# Editing a nanobody against a Bacillaceae four helix bundle protein

A methionine sits in the middle of a helical face of this target, a four helix bundle protein from Bacillaceae. Isoleucines and leucines lie around it, interspersed with charged glutamates and lysines. The binder is a nanobody, a single antibody domain with three variable loops (CDR1 to CDR3) on a framework.

Target sequence: MTKVENFRSFNLYNRSTDLTMTVRQATNIYKANLTEQEISILNKNAVIIPKKIAAAISQVNMKERFKKLNEAKSTLIQLEMIMLELKKRKKIDEQSWREVDDYLMEVMKLLNGYFSWISRRKPKSK

Starting nanobody: QVQLQESGGGLVQAGGSLRLSCAASGNTVSDYSVGWYRQAPGKEREFVAAILLNGRTYYADSVKGRFTISRDNAKNTVYLQMNSLKPEDTAVYYCASLLLDYWGQGTQVTVSS

Computed backbone of the complex, before any changes:
């Protein structure tokens, strides 16, 4: 059975692609309020998250899998930092920020749950 | 011009504690999200903890339950309380504001076994 077919892995990845799409939609709506740098940072962080999750899920080595999951988590945090600062500067509205943050928080919850589930399922090591 | 200055590093025995400080000058620390990162020799810089504008906090799984990030607006400083330190925590620790691309100079933490 592949990790892609595992319910937890599949759900985590799919929600992360929904997050990417939501960020892209918000960026397009508010493009006139954003600098090229801000657009670049948002798009880069949003696109990388599902890629890092897919790379982690495909890792056989558990140490490398945990490392890649932590990298995905760090990228999620960076995206939230950026979105909050753009909202504070009134470059995006409250509803757009809330919609992105809701997806972000769901992905974070699923990521933490997957991490916990893997940790409990580890074979006893010698 | 905004500058971030780390302090509080040093040598400590395993199981011990340290508190790192990230003092901001030029801007108010409450106006930005602040992250702590660390880099051990020969390794990539990695995320440790963050405190966001709305007060939300995050931790790397390797430090969760042992480290606590906080912000003191009156002192314009972000803190990282590090408890139950392990040799694996040995690194240079940096604080940063990522959107503004502001990084401190780093403070060395060494945990002896």
């Amino acid at each position: 059975m592949t990790k892609v077919e595992n319910f937890r892995s599949f759900n985590l990845y799919n929600r992360s692609t929904d997050l990417t799409m939501t960020v892209r939609q918000a960026t397009n709506i508010y493009k006139a309020n954003l600098t090229e740098q801000e657009i670049s940072i948002l798009n880069k962080n949003a696109v990388i998250i599902p890629k890092k999750i897919a790379a982690a899920i495909s890792q056989v080595n558990m140490k490398e899998r945990f490392k890649k999951l932590n990298e995905a988590k760090s990228t999620l945090i960076q995206l939230e930092m950026i979105m909050l600062e753009l909202k504070k500067r009134k470059k995006i509205d409250e509803q757009s920020w809330r919609e992105v943050d809701d997806y972000l928080m769901e992905v974070m919850k699923l990521l933490n749950g997957y991490f916990s589930w893997i940790s409990r399922r580890k074979p006893k090591s010698k | 011009q905004v500058q971030l200055q780390e302090s509080g590093g040093g040598l400590v025995q395993a199981g011990g504690s340290l508190r790192l400080s990230c003092a901001a000058s030029g801007n108010t620390v409450s106006d930005y999200s602040v992250g702590w990162y660390r880099q051990a020799p020969g390794k990539e810089r990695e995320f440790v903890a963050a405190i966001l504008l709305n007060g939300r906090t995050y931790y790397a799984d390797s430090v969760k339950g042992r480290f606590t990030i906080s912000r003191d607006n009156a002192k314009n400083t972000v803190y990282l309380q590090m408890n139950s330190l392990k040799p694996e925590d040995t690194a240079v620790y940096y604080c940063a504001s990522l959107l503004l691309d502001y990084w401190g100079q780093g403070t060395q933490v060494t945990v002896s076994s």

Residues are numbered sequentially along each chain, without an antibody numbering scheme. All structures and changes in binding described here come from computation, not experiment.

At the start, the nanobody's S33, L52 and L98 surround that methionine, the target's M81, while its D31, R56 and D61 form salt bridges nearby. Each variant edits the nanobody and is compared with the template, the best design so far.

## N54K

The nanobody's N54, in CDR2, rests against the target's L84. With lysine here, the variant scores far below the template and is set aside.

No reliable pose emerges, so there are no new contacts to read. One possibility is that the added positive charge is unwelcome near the target's K87 and K88.

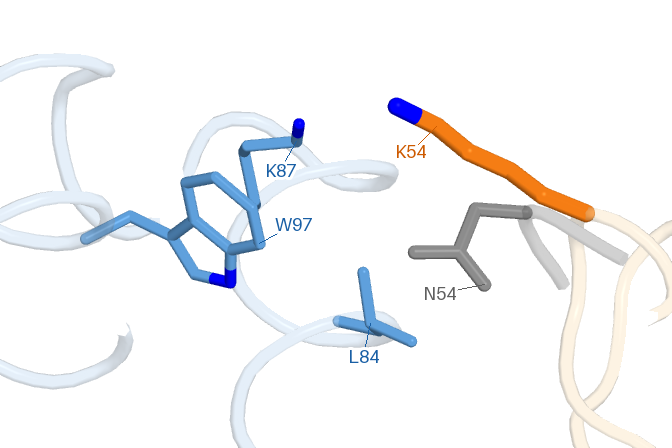
N54K near the target's L84, K87 and W97, with the old side chain gray, the new one orange and target residues blue. Here and below, any dashes link polar atoms that lie close in one sampled model; the discussion ignores those that don't recur across predictions.

## V29I and L99F

V29 in CDR1 has no consistent contact with the target, while L99 in CDR3 lies against the target's E85. Enlarging both is predicted to boost binding, and this variant becomes the template.

I29 still makes no steady contact, but F99 touches the target's I82 as well as E85. The broad aromatic ring plausibly covers more hydrophobic surface, although the two edits are not tested separately.

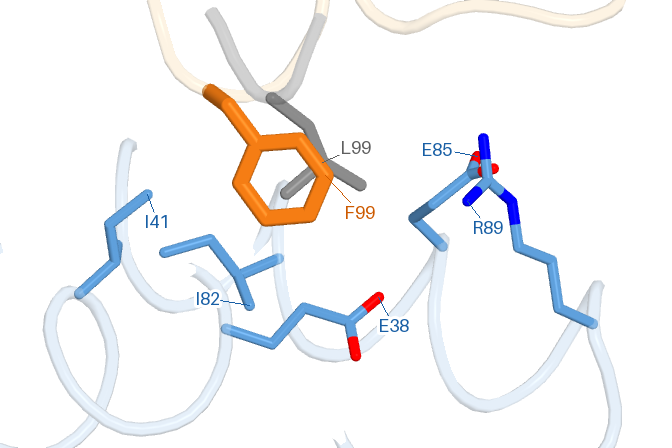
L99F with the target's E38, I41, I82, E85 and R89.

## D31K and A50V

D31 in CDR1 forms a salt bridge and a backbone hydrogen bond with the target's K88. A50 in CDR2 only grazes the target's I77 and M81. The double variant ranks far worse and is dropped.

Its pose is too uncertain to interpret. Reversing the charge opposite K88 could turn attraction into repulsion, and valine could crowd the center of the interface.

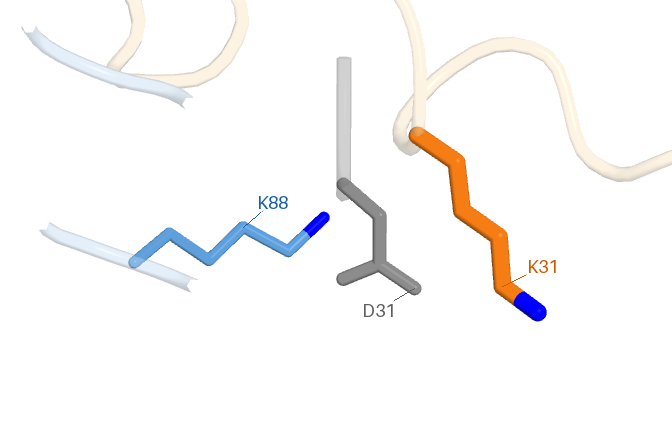
D31K beside the target's K88.

## Y58R

Y58 in CDR2 lies across the target's I77, E80 and M108 and hydrogen bonds to E80. Arginine gives a better predicted binder, which takes over as the template.

R58 forms a salt bridge with E80 while contacting the target's I77, M105 and M108. Arginine seems suited to this mixed surface, with a hydrocarbon stem for the nonpolar residues and a charged tip for the glutamate. A close approach of like charges, the nanobody's K64 and the target's K73, also disappears.

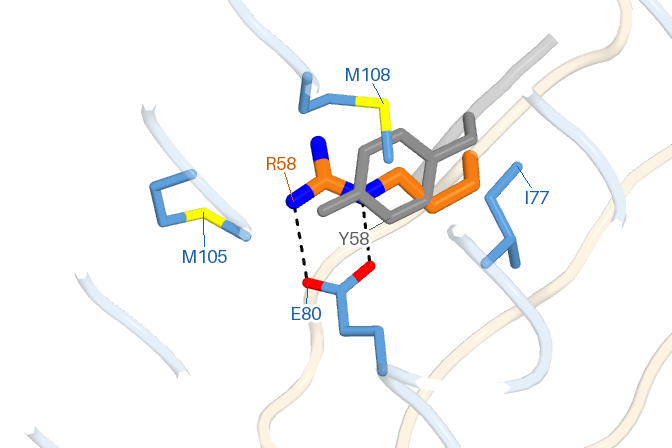
Y58R among the target's I77, E80, M105 and M108.

## V34M and R58N

V34 in CDR1 just brushes the target's M81, and R58 makes the contacts described above. Together, these edits are predicted to diminish binding sharply, so neither is kept.

M34 remains marginal. N58 touches the target's I77 and hydrogen bonds to E80, but loses the salt bridge and the reach to M105 and M108. The nanobody's K64 again nears the target's K73. The shorter, neutral residue at 58 is a likely cause, though M34 may contribute.

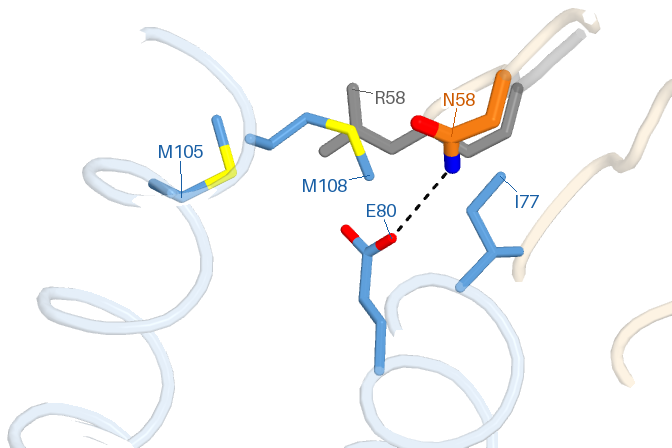
R58N with the target's I77, E80, M105 and M108.

## L98V and L100R

In the template's CDR3, L98 leans on the target's Q78, and L100 has no lasting contact. The variant scores above the template and replaces it.

Although smaller, V98 meets the target's Q78, M81 and I82, while R100 has no steady partner. The nanobody's F99 trades the target's I82 for I41, its D61 regains a salt bridge with K73, and its R58 loses touch with M108. Valine may let the loop settle more snugly, but the gain belongs to the pair.

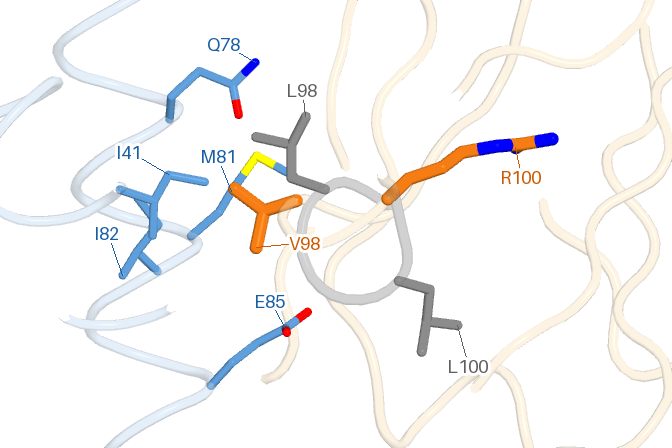
L98V and L100R near the target's I41, Q78, M81, I82 and E85.

## S33V and D101A

S33 in CDR1 touches the target's M81 and makes a backbone hydrogen bond with E85. The nanobody's D101, in CDR3, hydrogen bonds to the target's Q37. This pair gives a much poorer predicted binder and is discarded.

V33 keeps the serine's contacts, while A101 loses the bond to Q37. The nanobody's A50 presses onto M81, and its F99 shifts from the target's R89 to I82. These changes do not clearly explain so large a drop, though valine may be too bulky beside M81.

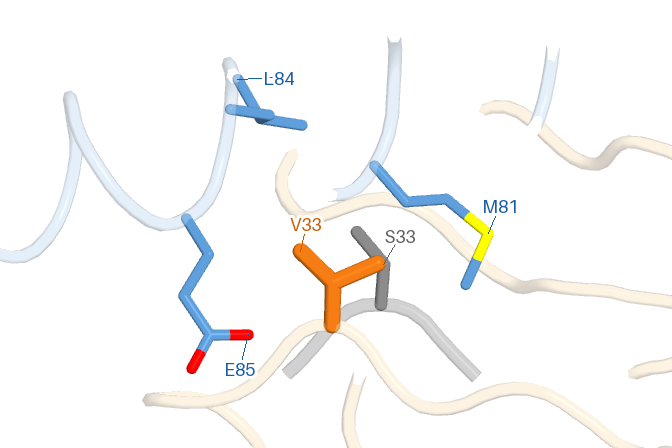
S33V beside the target's M81, L84 and E85.

## L52N and N54F

L52 in CDR2 nestles among the target's E80, M81 and L84, and N54 also touches L84. The variant ranks far worse, leaving the template in place.

The nanobody is modelled in a different pose, with N52 hydrogen bonding to the target's D102 and F54 against its R15 and Y103. Losing a central hydrophobic side chain may undermine the original fit, or the new ring may favor another surface.

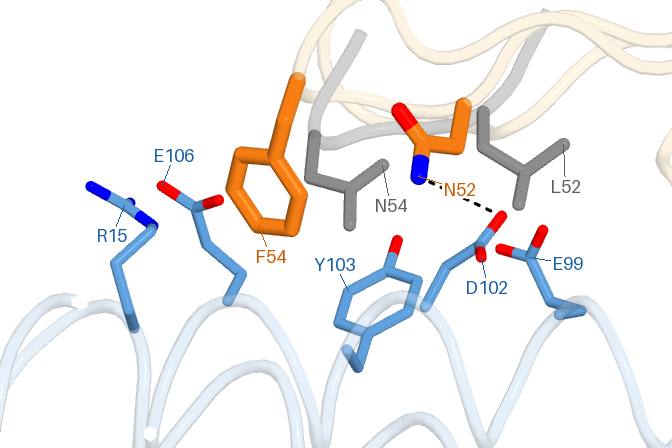
L52N and N54F with the target's R15, E99, D102, Y103 and E106, the old binder laid onto the new pose.

## D31A and S33L

D31 pairs with the target's K88, while S33 contacts its M81 and E85. Editing both is predicted to diminish binding greatly, and the template stays.

The model finds no dependable pose. Alanine cannot make the salt bridge, and leucine may not fit where serine does; either could be responsible.

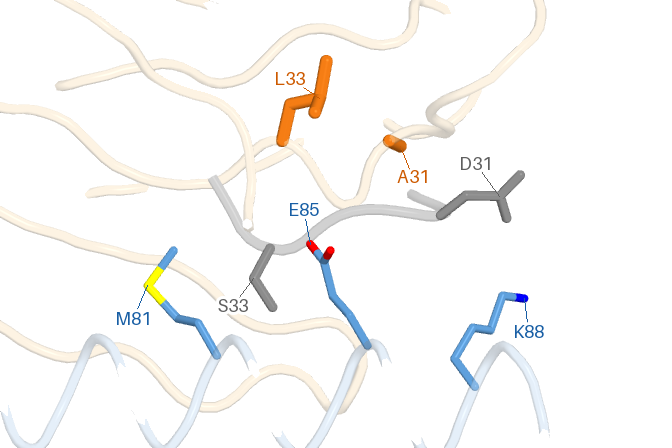
S33L and D31A with the target's M81, E85 and K88, the variant laid onto the earlier design's pose.

## T28D

T28 in CDR1 makes no sustained contact with the target. With aspartate, the variant scores about level with the template and is not adopted.

D28 finds no partner either, so its charge is probably too remote to matter.

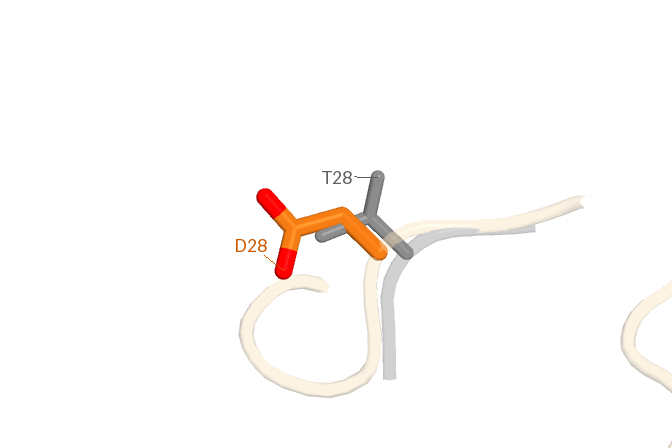
T28D, with no target residue close enough to be drawn.

## L52Q and L53M

L52 contacts the target's E80, M81 and L84, and neighboring L53 spans its L84, E85 and K88. The result is a far poorer predicted binder, so both leucines stay.

M53 preserves its position's contacts. Q52 still touches E80 and M81 and adds a hydrogen bond to E80, but loses L84. A polar amide may be a poor exchange for leucine on this hydrophobic patch, even with an extra bond.

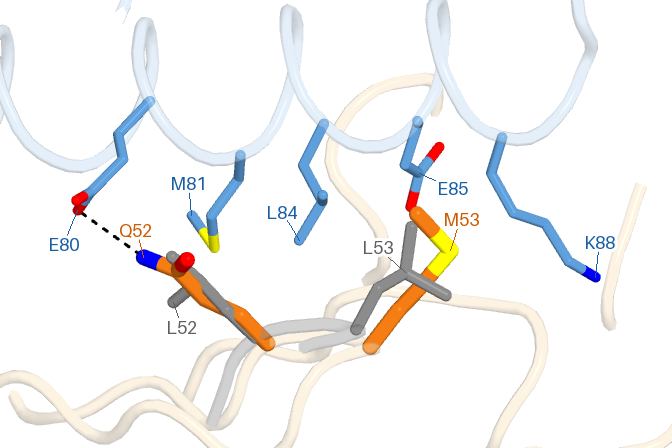
L52Q and L53M against the target's E80, M81, L84, E85 and K88.

## N54T

N54 sits against the target's L84. Threonine leaves predicted binding essentially unchanged, and the template retains asparagine.

T54 also touches L84, suggesting that another small, neutral residue serves equally well. Elsewhere, the nanobody's Y37 gains contact with the target's Q78, while its R56 loses the target's D101 and M105.

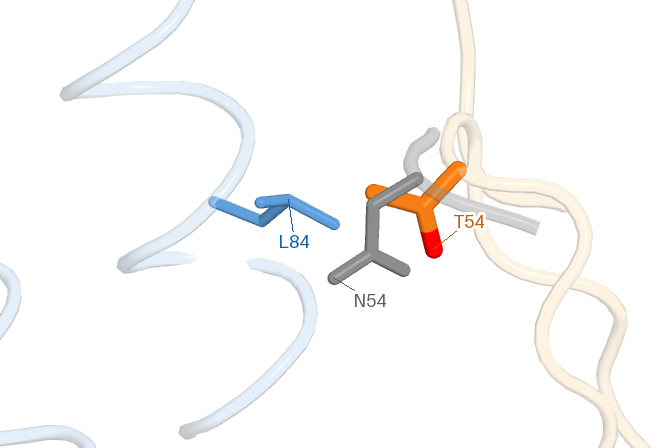
N54T next to the target's L84.

## D31N and A50I

D31 supplies the salt bridge to the target's K88, and A50 lightly touches its I77 and M81. The variant scores well below the template, by a large margin, and is rejected.

N31 only skims the target's E85 and K88. I50 presses on M81, while the nanobody's S33, F47 and V98 lose contacts with E85, S74 and I82, respectively. Its R100 also approaches the target's like-charged R89. Both the lost salt bridge and crowding at 50 are plausible causes.

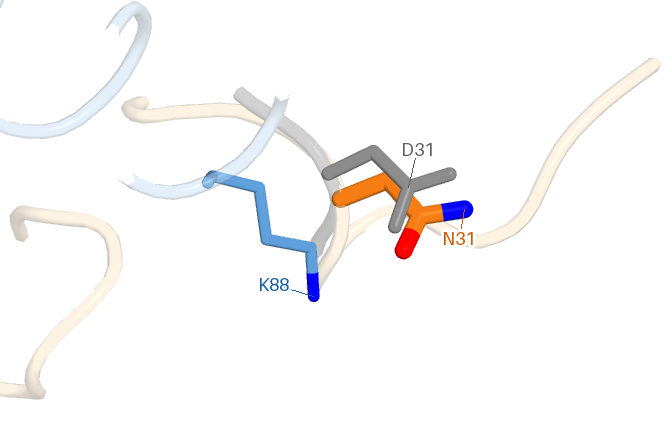
D31N opposite the target's K88.

## R58F and Y59N

R58 now contacts the target's I77 and forms a salt bridge with E80; Y59, also in CDR2, grazes the target's K73. These edits rank far worse and are not carried forward.

F58 keeps I77 but offers E80 neither charge nor a hydrogen bond, and N59 has no steady contact. This fits a preference for arginine at 58, although losing Y59 may also matter.

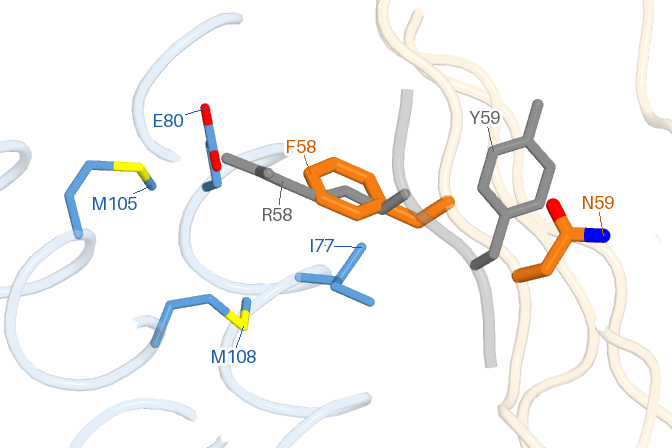
R58F with the target's I77, E80, M105 and M108.

## L52Q and L53I

Both leucines touch the target's L84, with L52 also on E80 and M81, and L53 on E85 and K88. This combination scores below the template, which stands.

Q52 again hydrogen bonds to E80, but neither new residue reaches L84. The nanobody's R56 also loses the target's D101 and M105. Both variants containing Q52 fall behind, which suggests that glutamine is a liability here.

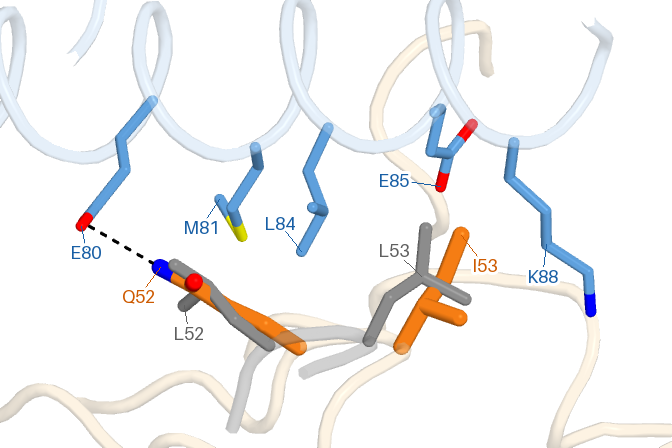
L52Q and L53I near the target's E80, M81, L84, E85 and K88.

## L53I and D101Y

L53 lies along the target's L84, E85 and K88, and the nanobody's D101 bonds to the target's Q37. The variant ranks about the same as the template and does not replace it.

I53 retains the leucine's contacts. Y101 loses Q37 and the nanobody's S33 loses its bond to E85, while F99 gains the target's I82 and L86. Unless these effects cancel, both edits appear tolerable, which casts more suspicion on L52Q and S33V in the earlier pairs.

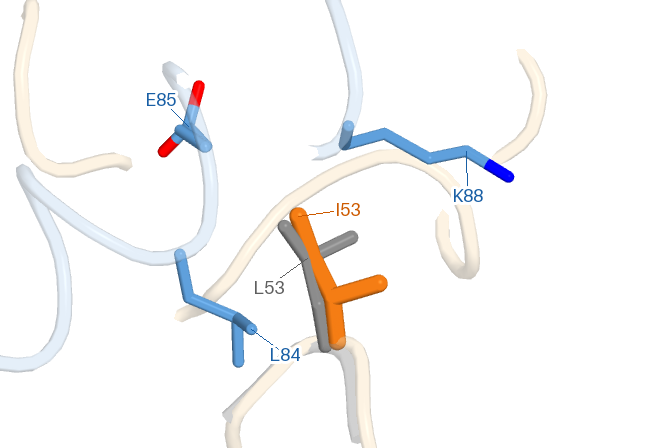
L53I alongside the target's L84, E85 and K88.

## I29V and R58Y

These edits restore two starting residues. I29 has no regular target contact, while R58 engages the target's I77 and E80. The reversion is a poorer predicted binder, so I29 and R58 remain.

V29 makes no steady contact either. Y58 touches the target's I77, E80 and M108, but offers E80 a hydrogen bond in place of the salt bridge. The nanobody's S33 also loses its bond to E85. The result agrees with the earlier gain from Y58R alone.

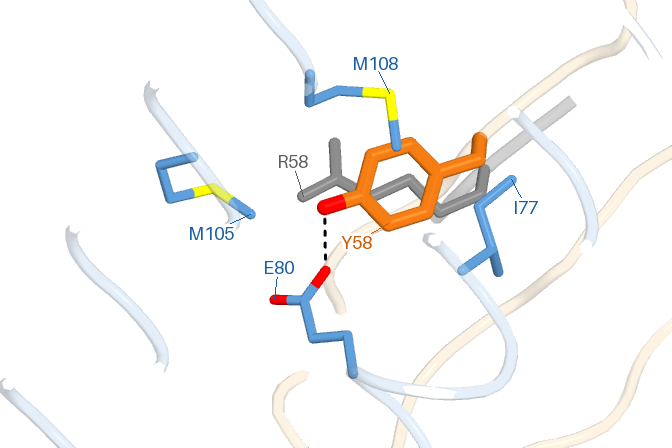
R58Y among the target's I77, E80, M105 and M108.

## A50V and L52V

A50 makes slight contact with the target's I77 and M81, while L52 covers its E80, M81 and L84. Placing valine at both is predicted to diminish binding severely, and the template is kept.

V50 sits more firmly on I77 and M81, but V52 reaches only L84. Hydrophobicity alone seems insufficient: valine may be too short at 52, too large at 50, or both.

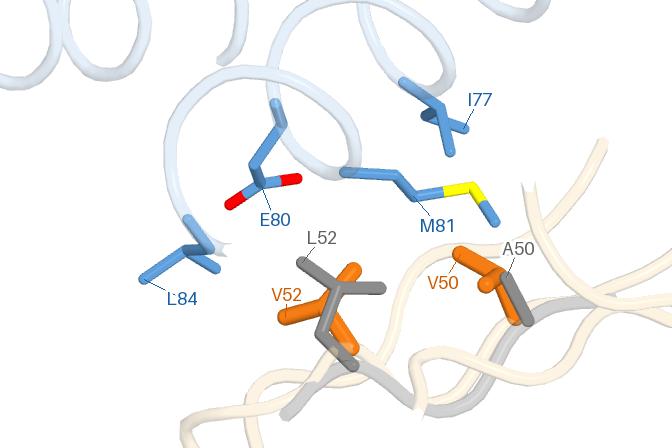
L52V and A50V with the target's I77, E80, M81 and L84.

## The final design

The best design overall carries V29I, Y58R, L98V, L99F and L100R. It ranks far better than the starting nanobody, and its interface is predicted with confidence.

Final nanobody: QVQLQESGGGLVQAGGSLRLSCAASGNTISDYSVGWYRQAPGKEREFVAAILLNGRTRYADSVKGRFTISRDNAKNTVYLQMNSLKPEDTAVYYCASVFRDYWGQGTQVTVSS

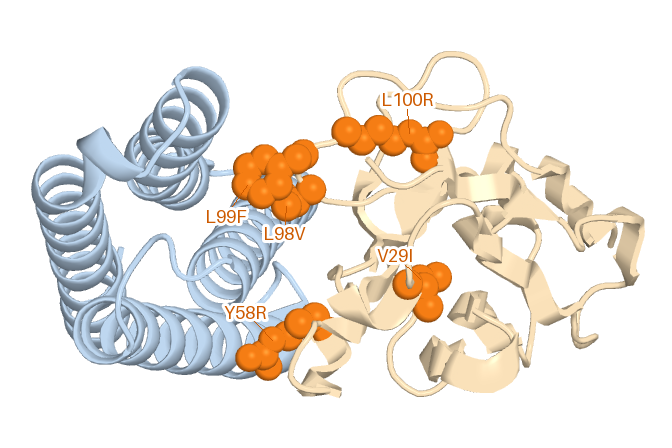
The whole final complex, with the target pale blue, the binder pale orange and side chains that differ from the start as orange spheres.

## What this target wants from a binder

The predictions favor closely fitted hydrophobic cover around the target's M81. On the nanobody, that means leucine at 52, leucine or isoleucine at 53 against the target's L84, and V98 and F99 toward its I82 and I41. The framework's F47, never edited, covers the target's S74 and I77.

Around this core, they favor complementary charges. Arginine at 58 opposite the target's E80 has the clearest support, since it improves the design as a single edit. Aspartate at 31 pairs with the target's K88. The nanobody's unedited R56 bridges to the target's E80 and D101, and its D61 to K73.

Small side chains appear preferable at the nanobody's 33 and 50, and a small neutral one at 54, while 28 and 101 look more permissive. The predictions argue against lysine at 54, removing the charge at 31 or 58, polar or shorter residues at 52, and added bulk at 33 or 50. Most of these warnings rest on paired edits, so the blame on any single position remains an inference.